Client: What surface does this nanobody cover on its target, a type II haloacid dehalogenase from Hymenobacter?

Target sequence: MQQPRSTSTSNSKVILFDVNETLLDMSKLKNALIKAFNNKAAFQQWFGLLLQYSLVDTVTNHYHDFRTIGDAALDMTAAMLQERTLKSAEKHKLLALMTELPAHKDVPDGLKMLAKAGYSLVALTNSTRSVLDEQLRYADIIHYFEQGLSVDDQRRYKPQLDVYHTAARQAGAEPASAILVAAHGWDIAGALHAGLAAGFIARKGQTLYPLAPSPTYQGKTLPEVAKQIIDKKAPQRP

Starting nanobody: DVQLVESGGGLVQPGGSLRLSCAASESIFSIGGMAWYRQGPGEQRELVAVIGRRGWTNYADSVKGRFTISRDNAKNMVYLLMSNLRPEDTAVYYCNRGKLDPWGQGTQVTVSS

Modelled complex:
């Protein structure tokens, strides 16, 4: 029994992009949190709690949106770092910075490369749809995307596998034909376990999960990952 | 590079309507996402609207509710229907694949009484 070669069917034209840190430079928010708590660990602690309790909400089936969890995580950060609890107005100002982040310098060129090569670029974020739209407009990259998808519509967070299956199909691809690009090891792991290909962008401070499968592509910048995607999907002809 | 040609501009009174057209040299389904931009006198070019291959749209706040972007894959056309036009909409309008191609000449829209 012969199976057809899968190389032509494995050439995906859909790329799902994680947004926070992957496309957006989080430095402004990081610096604001360090200043607010007078503690260099503040951003890592807060964002880690935000992600951890997104998973708690998913596995316990008690959904809250990303902003709501982020607000609670600021209180937890204060408690865990033994710093003062922030006032509501302070928390509001800090969280508002989520929609005021620029793209990483390498991102526009990488998105342009993929768009010119014919890939459909789709955002897939843990943030709400409205936050996503604001982020992509502020960073001046919304025009590269053909679609923006939020887990808020599913009321389950990445890396639950159904999130990736649903997103791929909404973007017009089966999971096996889609590629997830992200800077977070947990997102790469989720995508691979969901049957997608994955491209890891090794942003500063980010690492892969060593017990998960290796990503299909990886590099230090989006253009490096994009080149690998293009070269494997479109064989060069003279 | 895809060749994109803008047309449909003109002089119109405040409150009026115009429909801009963007003709593509290739199938716009293969092209993917399309956008309209505008550049007013002495201003930087700004994004007006985007439309994805599958119909996802997003608009600048200044035009939301007044402008509608659409695409007709069979005719290889992208459109911008502009309603309730204001003097501040006066600009040269361009279409592009999200800044992927060289800018064309655009089409002038002038809103004046």
């Amino acid at each position: 029994m012969q199976q057809p070669r899968s190389t032509s069917t494995s050439n995906s034209k859909v790329i799902l992009f994680d947004v926070n840190e992957t496309l957006l430079d989080m430095s402004k928010l990081k610096n604001a949190l360090i200043k607010a708590f007078n503690n260099k660990a503040a951003f890592q602690q807060w964002f880690g709690l935000l992600l951890q309790y997104s998973l708690v909400d998913t596995v316990t089936n008690h959904y809250h949106d990303f902003r709501t969890i982020g607000d609670a995580a600021l209180d937890m950060t204060a408690a865990m770092l033994q710093e003062r609890t922030l006032k509501s107005a302070e928390k509001h100002k800090l969280l508002a910075l989520m929609t005021e982040l620029p793209a990483h310098k390498d991102v526009p060129d990488g998105l342009k490369m993929l768009a010119k090569a014919g890939y459909s670029l789709v955002a897939l974020t843990n943030s709400t749809r409205s936050v996503l739209d604001e982020q992509l407009r502020y960073a001046d990259i919304i025009h590269y995307f053909e679609q923006g998808l939020s887990v808020d519509d599913q009321r389950r967070y990445k890396p639950q596998l159904d999130v990736y299956h649903t997103a791929a199909r909404q973007a017009g691809a089966e999971p096996a034909s889609a590629i997830l690009v992200a800077a977070h090891g947990w997102d790469i792991a989720g995508a691979l376990h969901a049957g997608l290909a994955a491209g890891f962008i090794a942003r500063k401070g980010q690492t892969l999960y060593p017990l998960a499968p290796s990503p299909t592509y990886q590099g230090k910048t989006l253009p490096e990952v994009a080149k690998q995607i293009i070269d494997k999907k479109a064989p060069q002809r003279p | 590079d895809v060749q994109l040609v803008e047309s449909g501009g003109g002089l119109v009174q405040p409150g009026g309507s115009l429909r801009l057209s963007c003709a593509a040299s290739e199938s716009i389904f293969s092209i993917g996402g399309m956008a309209w931009y505008r550049q007013g006198p002495g201003e930087q070019r700004e994004l007006v609207a985007v439309i994805g291959r599958r119909g996802w749209t997003n608009y600048a706040d200044s035009v939301k509710g007044r402008f509608t972007i659409s695409r007709d894959n069979a005719k290889n056309m992208v459109y911008l229907l502009m309603s309730n036009l204001r003097p501040e909409d006066t600009a040269v309008y361009y279409c592009n694949r999200g800044k992927l191609d060289p800018w064309g000449q655009g089409t002038q829209v002038t809103v004046s009484s």

Consultant: It covers a patch of helices, loops and strand, mainly from Lys112 to Lys116 and from Asp133 to Gln147 of the target. Numbering is sequential along each chain, with no antibody scheme. All structures and binding changes here are computed predictions, not measurements.

Client: What does R97D do in the binder's CDR3?

Consultant: Arg97 only grazes the target's Lys116. The mutant is a far poorer predicted binder than the starting design, which remains the running best. It cannot be placed reliably on the target. Charge reversal may be responsible, but so slight a contact does not explain the loss.

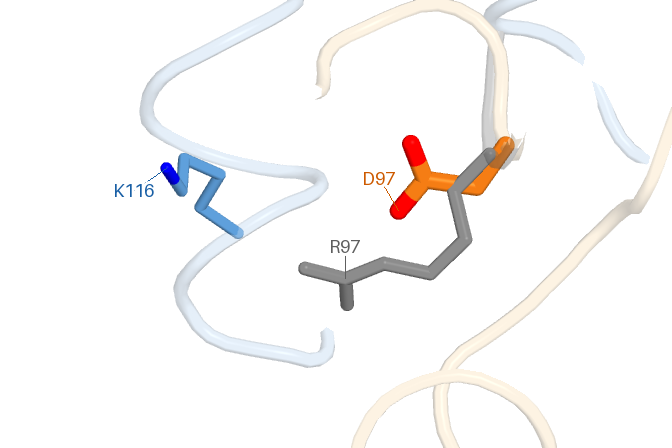
R97D laid onto the earlier design's pose near target Lys116, with the old side chain gray, the new one orange and target residues blue. In every panel, a dashed line is a polar contact in that particular model; the discussion ignores those that don't recur across predictions.

Client: And N58S, in CDR2?

Consultant: Asn58 hydrogen-bonds to the target's Asp133 and Arg137 and rests against Ile142. The edit is predicted to improve binding and joins the running best. Ser58 keeps the bond to Asp133, so a smaller polar group may fit more easily beside this charged pair.

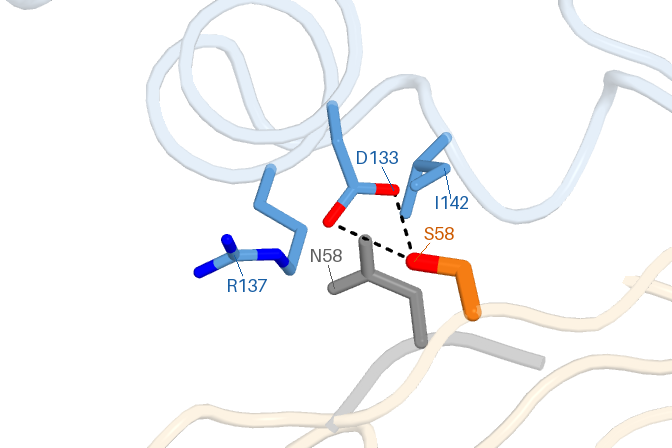
N58S with target Asp133, Arg137 and Ile142.

Client: What about W56N, in the same loop?

Consultant: Trp56 lies across the target's Ile142 and the stretch from Phe145 to Gly148. Replacing it is predicted to destabilize the complex greatly, so tryptophan stays. No dependable pose emerges, probably because a small amide cannot cover the surface that the broad indole ring does.

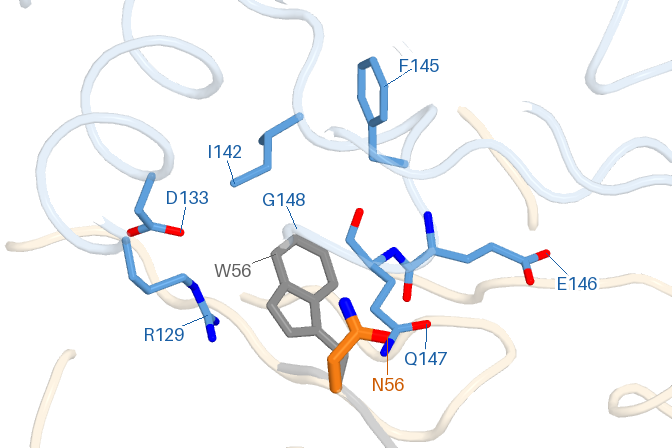
W56N laid onto the earlier design's pose, with target residues including Ile142, Phe145, Glu146 and Gln147.

Client: How does R54A fare?

Consultant: Arg54 of CDR2 brushes the target's Gln170, Ala171 and Gly172. The mutant is a poorer predicted binder than the running best and is dropped. Ala54 makes no lasting contact, although binder Asp1 gains a salt bridge to target Lys116, and binder Arg53 a backbone hydrogen bond with target Glu146. Arginine's reach or charge may matter more than its light contacts suggest.

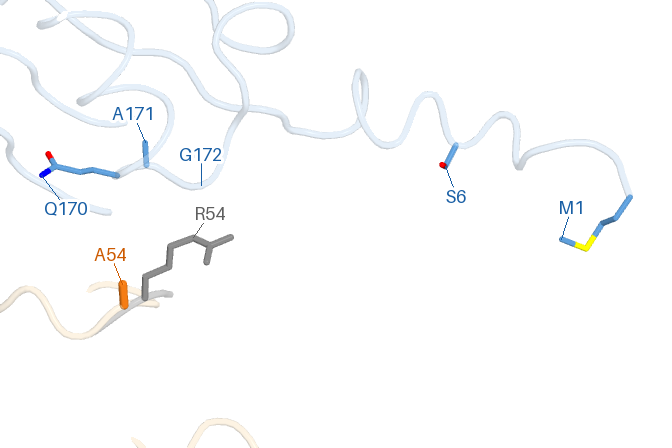
R54A with target residues including Gln170, Ala171 and Gly172.

Client: What happens with S58L?

Consultant: Ser58 hydrogen-bonds to the target's Asp133. Leucine is predicted to impair binding severely, and serine is retained. The mutant's placement is uncertain, but leucine's side chain cannot form that bond, and its greasy bulk probably suits the charged surroundings badly.

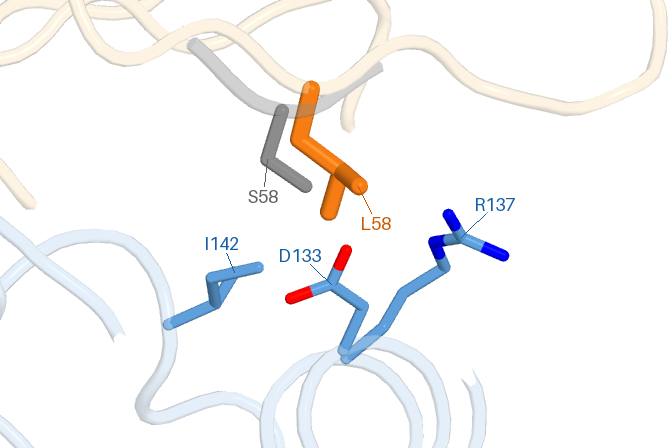
S58L with target Asp133, Arg137 and Ile142.

Client: And G98A, in CDR3?

Consultant: Gly98 makes only glancing contact with the target's His143 and Tyr144. This mutant is a better predicted binder, so the running best now carries N58S+G98A. Ala98 settles against Tyr144. Its methyl group plausibly fills a small gap by the ring and may also steady the loop.

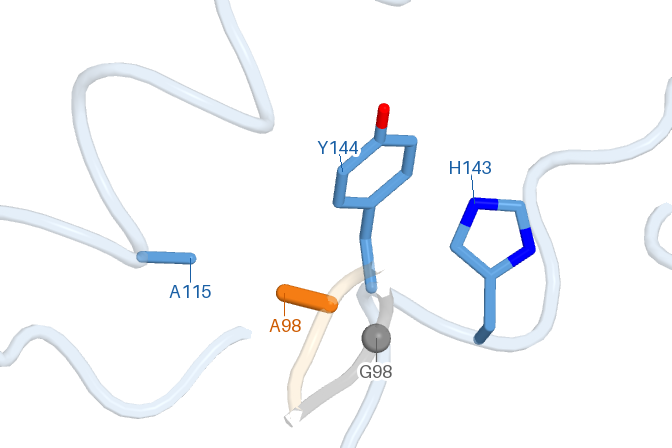
G98A with target Ala115, His143 and Tyr144.

Client: What does S58D do?

Consultant: In the current running best, Ser58 hydrogen-bonds to both Asp133 and Arg137 of the target. The edit is predicted to destabilize the complex sharply and is set aside. There is no trustworthy pose to inspect, but repulsion from Asp133 may outweigh any attraction to Arg137.

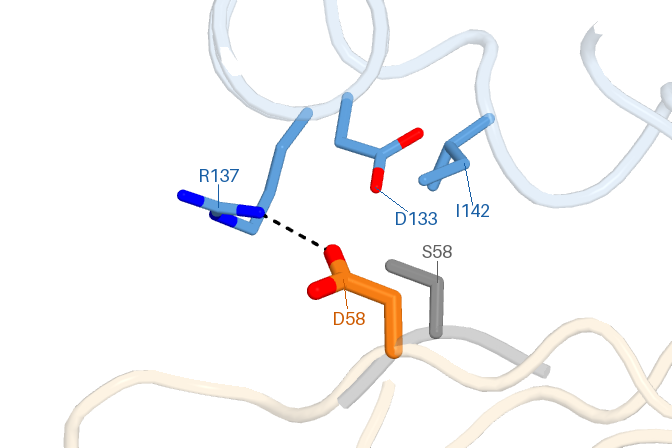
S58D with target Asp133, Arg137 and Ile142.

Client: What about S58L with Ala98 in place?

Consultant: Here it removes serine's bonds to the target's Asp133 and Arg137. The mutant is a poorer predicted binder, though by less than before, and Ser58 stays. Leu58 leans on target Asp133 and Ile142, while binder Arg54 gains a hydrogen bond to the target's Gln170 backbone and binder Arg97 meets target Ala115. These contacts apparently cannot make up for losing a small polar side chain.

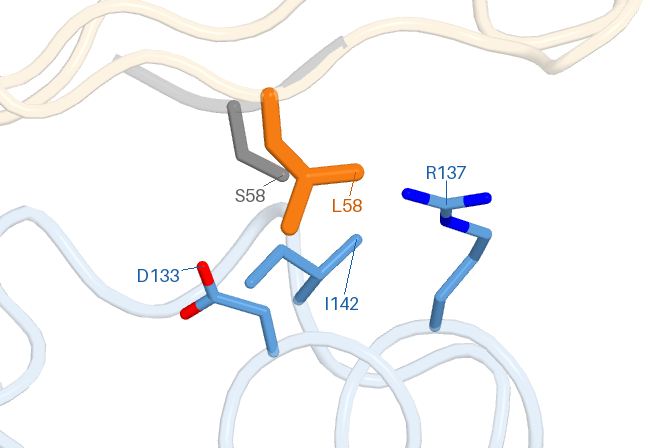
S58L in the Ala98 design, with target Asp133, Arg137 and Ile142.

Client: How does G52Y turn out?

Consultant: Gly52 of CDR2 just reaches the target's Glu146. Tyrosine is predicted to impair binding greatly and is not kept. No clear bound arrangement is found. The ring may lack room, or the loop may need a backbone shape that glycine allows.

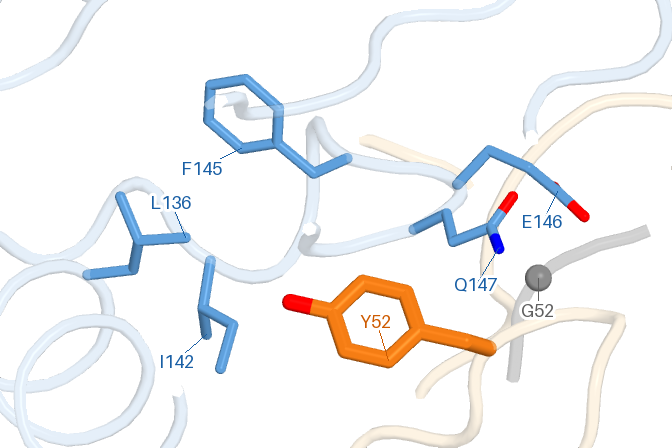
G52Y with target Leu136, Ile142, Phe145, Glu146 and Gln147.

Client: And I31V, in CDR1?

Consultant: Ile31 has no consistent contact with the target. The edit is predicted to stabilize the complex, making N58S+G98A+I31V the running best. Val31 sits against the target's Gly118, and binder Arg54 gains a hydrogen bond to the backbone of target Gln170. The shorter side chain may let CDR1 nestle closer where glycine leaves the target's backbone exposed.

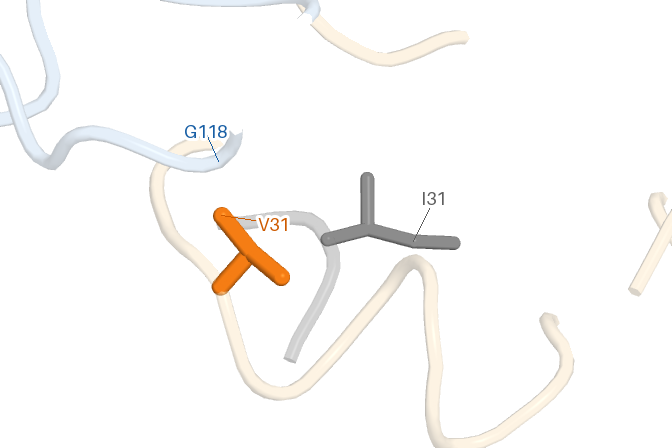
I31V with target Gly118.

Client: What does R97L do?

Consultant: Arg97 now hydrogen-bonds to the target's backbone at Ala115 and Tyr119 and lies against Ala115. The mutant is a much poorer predicted binder, so arginine stays. Leu97 finds no stable contact, and binder Arg53 loses its backbone hydrogen bond with target Glu146. Binder Val50 gains contact with target Ile142, and binder Ser58 a bond to target Arg137. The likely problem is that leucine lacks arginine's reach and hydrogen-bond donors, as did the earlier aspartate.

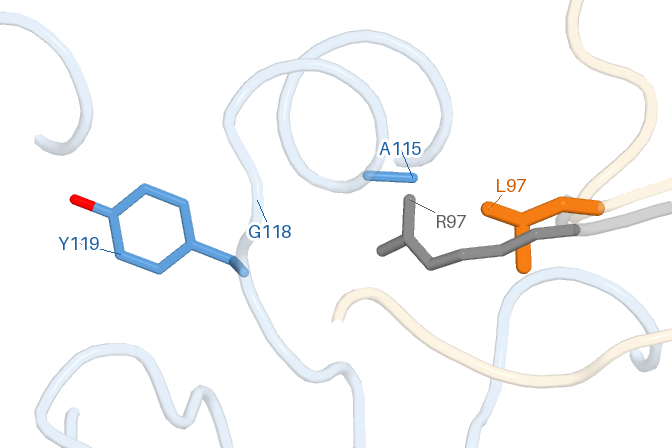
R97L with target Ala115, Gly118 and Tyr119.

Client: What about A98K?

Consultant: Ala98 rests on the target's Tyr144. Lysine is predicted to destabilize the complex markedly and is discarded. Lys98 touches target His143, Tyr144 and Glu146, forming a salt bridge with Glu146, which also gains a backbone hydrogen bond with binder Gly33. However, binder Val31 leaves target Gly118, and binder Arg97 loses its bonds to the target's backbone. The long side chain seems to displace its neighbors, at a cost the new salt bridge does not repay.

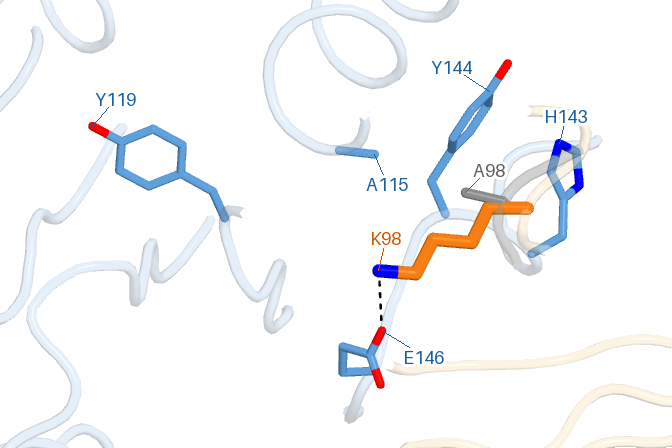
A98K with target Ala115, Tyr119, His143, Tyr144 and Glu146.

Client: How does G52D fare?

Consultant: Gly52 lightly touches the target's Glu146. The mutant is a far poorer predicted binder, leaving the running best unchanged. Its pose is unresolved. Repulsion from Glu146 could contribute, although the tyrosine result suggests a problem of space or backbone shape.

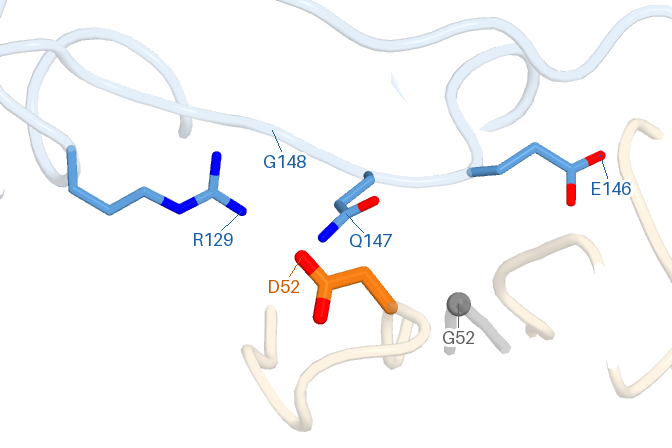
G52D with target Arg129, Glu146, Gln147 and Gly148.

Client: And the opposite charge, G52R?

Consultant: The glycine has the same faint contact with target Glu146. Arginine is predicted to impair binding severely, so Gly52 stays. Again no convincing pose appears. With aromatic, acidic and basic replacements all disfavored, crowding or loop geometry is a likelier cause than charge.

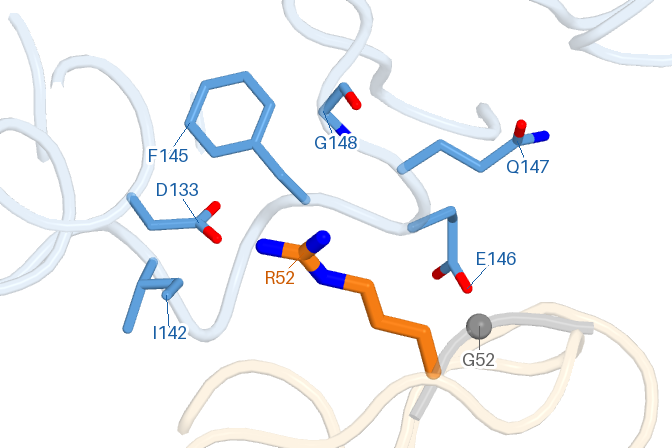
G52R with target residues including Ile142, Phe145, Glu146 and Gln147.

Client: Which design is best overall?

Consultant: The one carrying I31V+N58S+G98A. It is a far better predicted binder than the start, and its interface is modelled with confidence.

Final nanobody: DVQLVESGGGLVQPGGSLRLSCAASESIFSVGGMAWYRQGPGEQRELVAVIGRRGWTSYADSVKGRFTISRDNAKNMVYLLMSNLRPEDTAVYYCNRAKLDPWGQGTQVTVSS

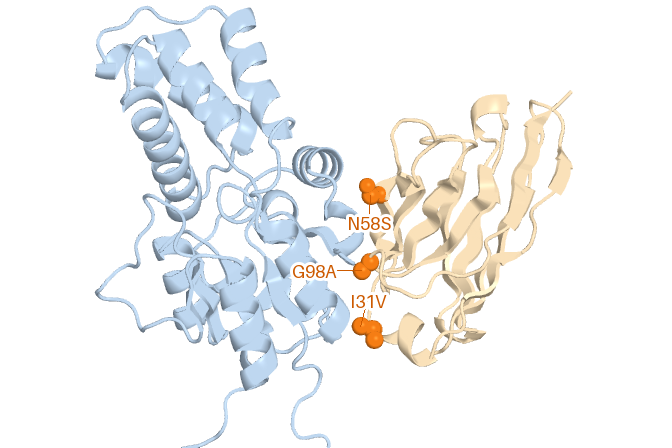
The whole final complex, with the target pale blue, the binder pale orange and the side chains changed by I31V+N58S+G98A as orange spheres.

Client: What does this target want from a binder?

Consultant: In CDR2, the predictions favor a broad aromatic, Trp56, over the target's Ile142 and Phe145 to Gly148, and a small, neutral hydrogen-bonding residue, Ser58, beside target Asp133. They also favor Arg54 reaching the target's Gln170 backbone. In CDR3, they favor Arg97 bonding to the target's backbone at Ala115 and Tyr119. Compact nonpolar side chains complete the fit, with Ala98 on target Tyr144 and CDR1's Val31 on target Gly118.

The modelled interface also has salt bridges from binder Arg53 and Asp61 to target Glu146 and Arg137, respectively, though binder Lys64 puts a like charge near Arg137. Binder Lys99 rests on target His143, and binder Leu100 on the helix bearing target Lys112, Ala115 and Lys116. No mutant tests these positions.

The predictions argue against replacing the binder's Gly52 with larger residues, trimming Trp56 or Arg54, putting leucine or aspartate at 58 or 97, and lengthening Ala98 to lysine, even when that offers a new salt bridge.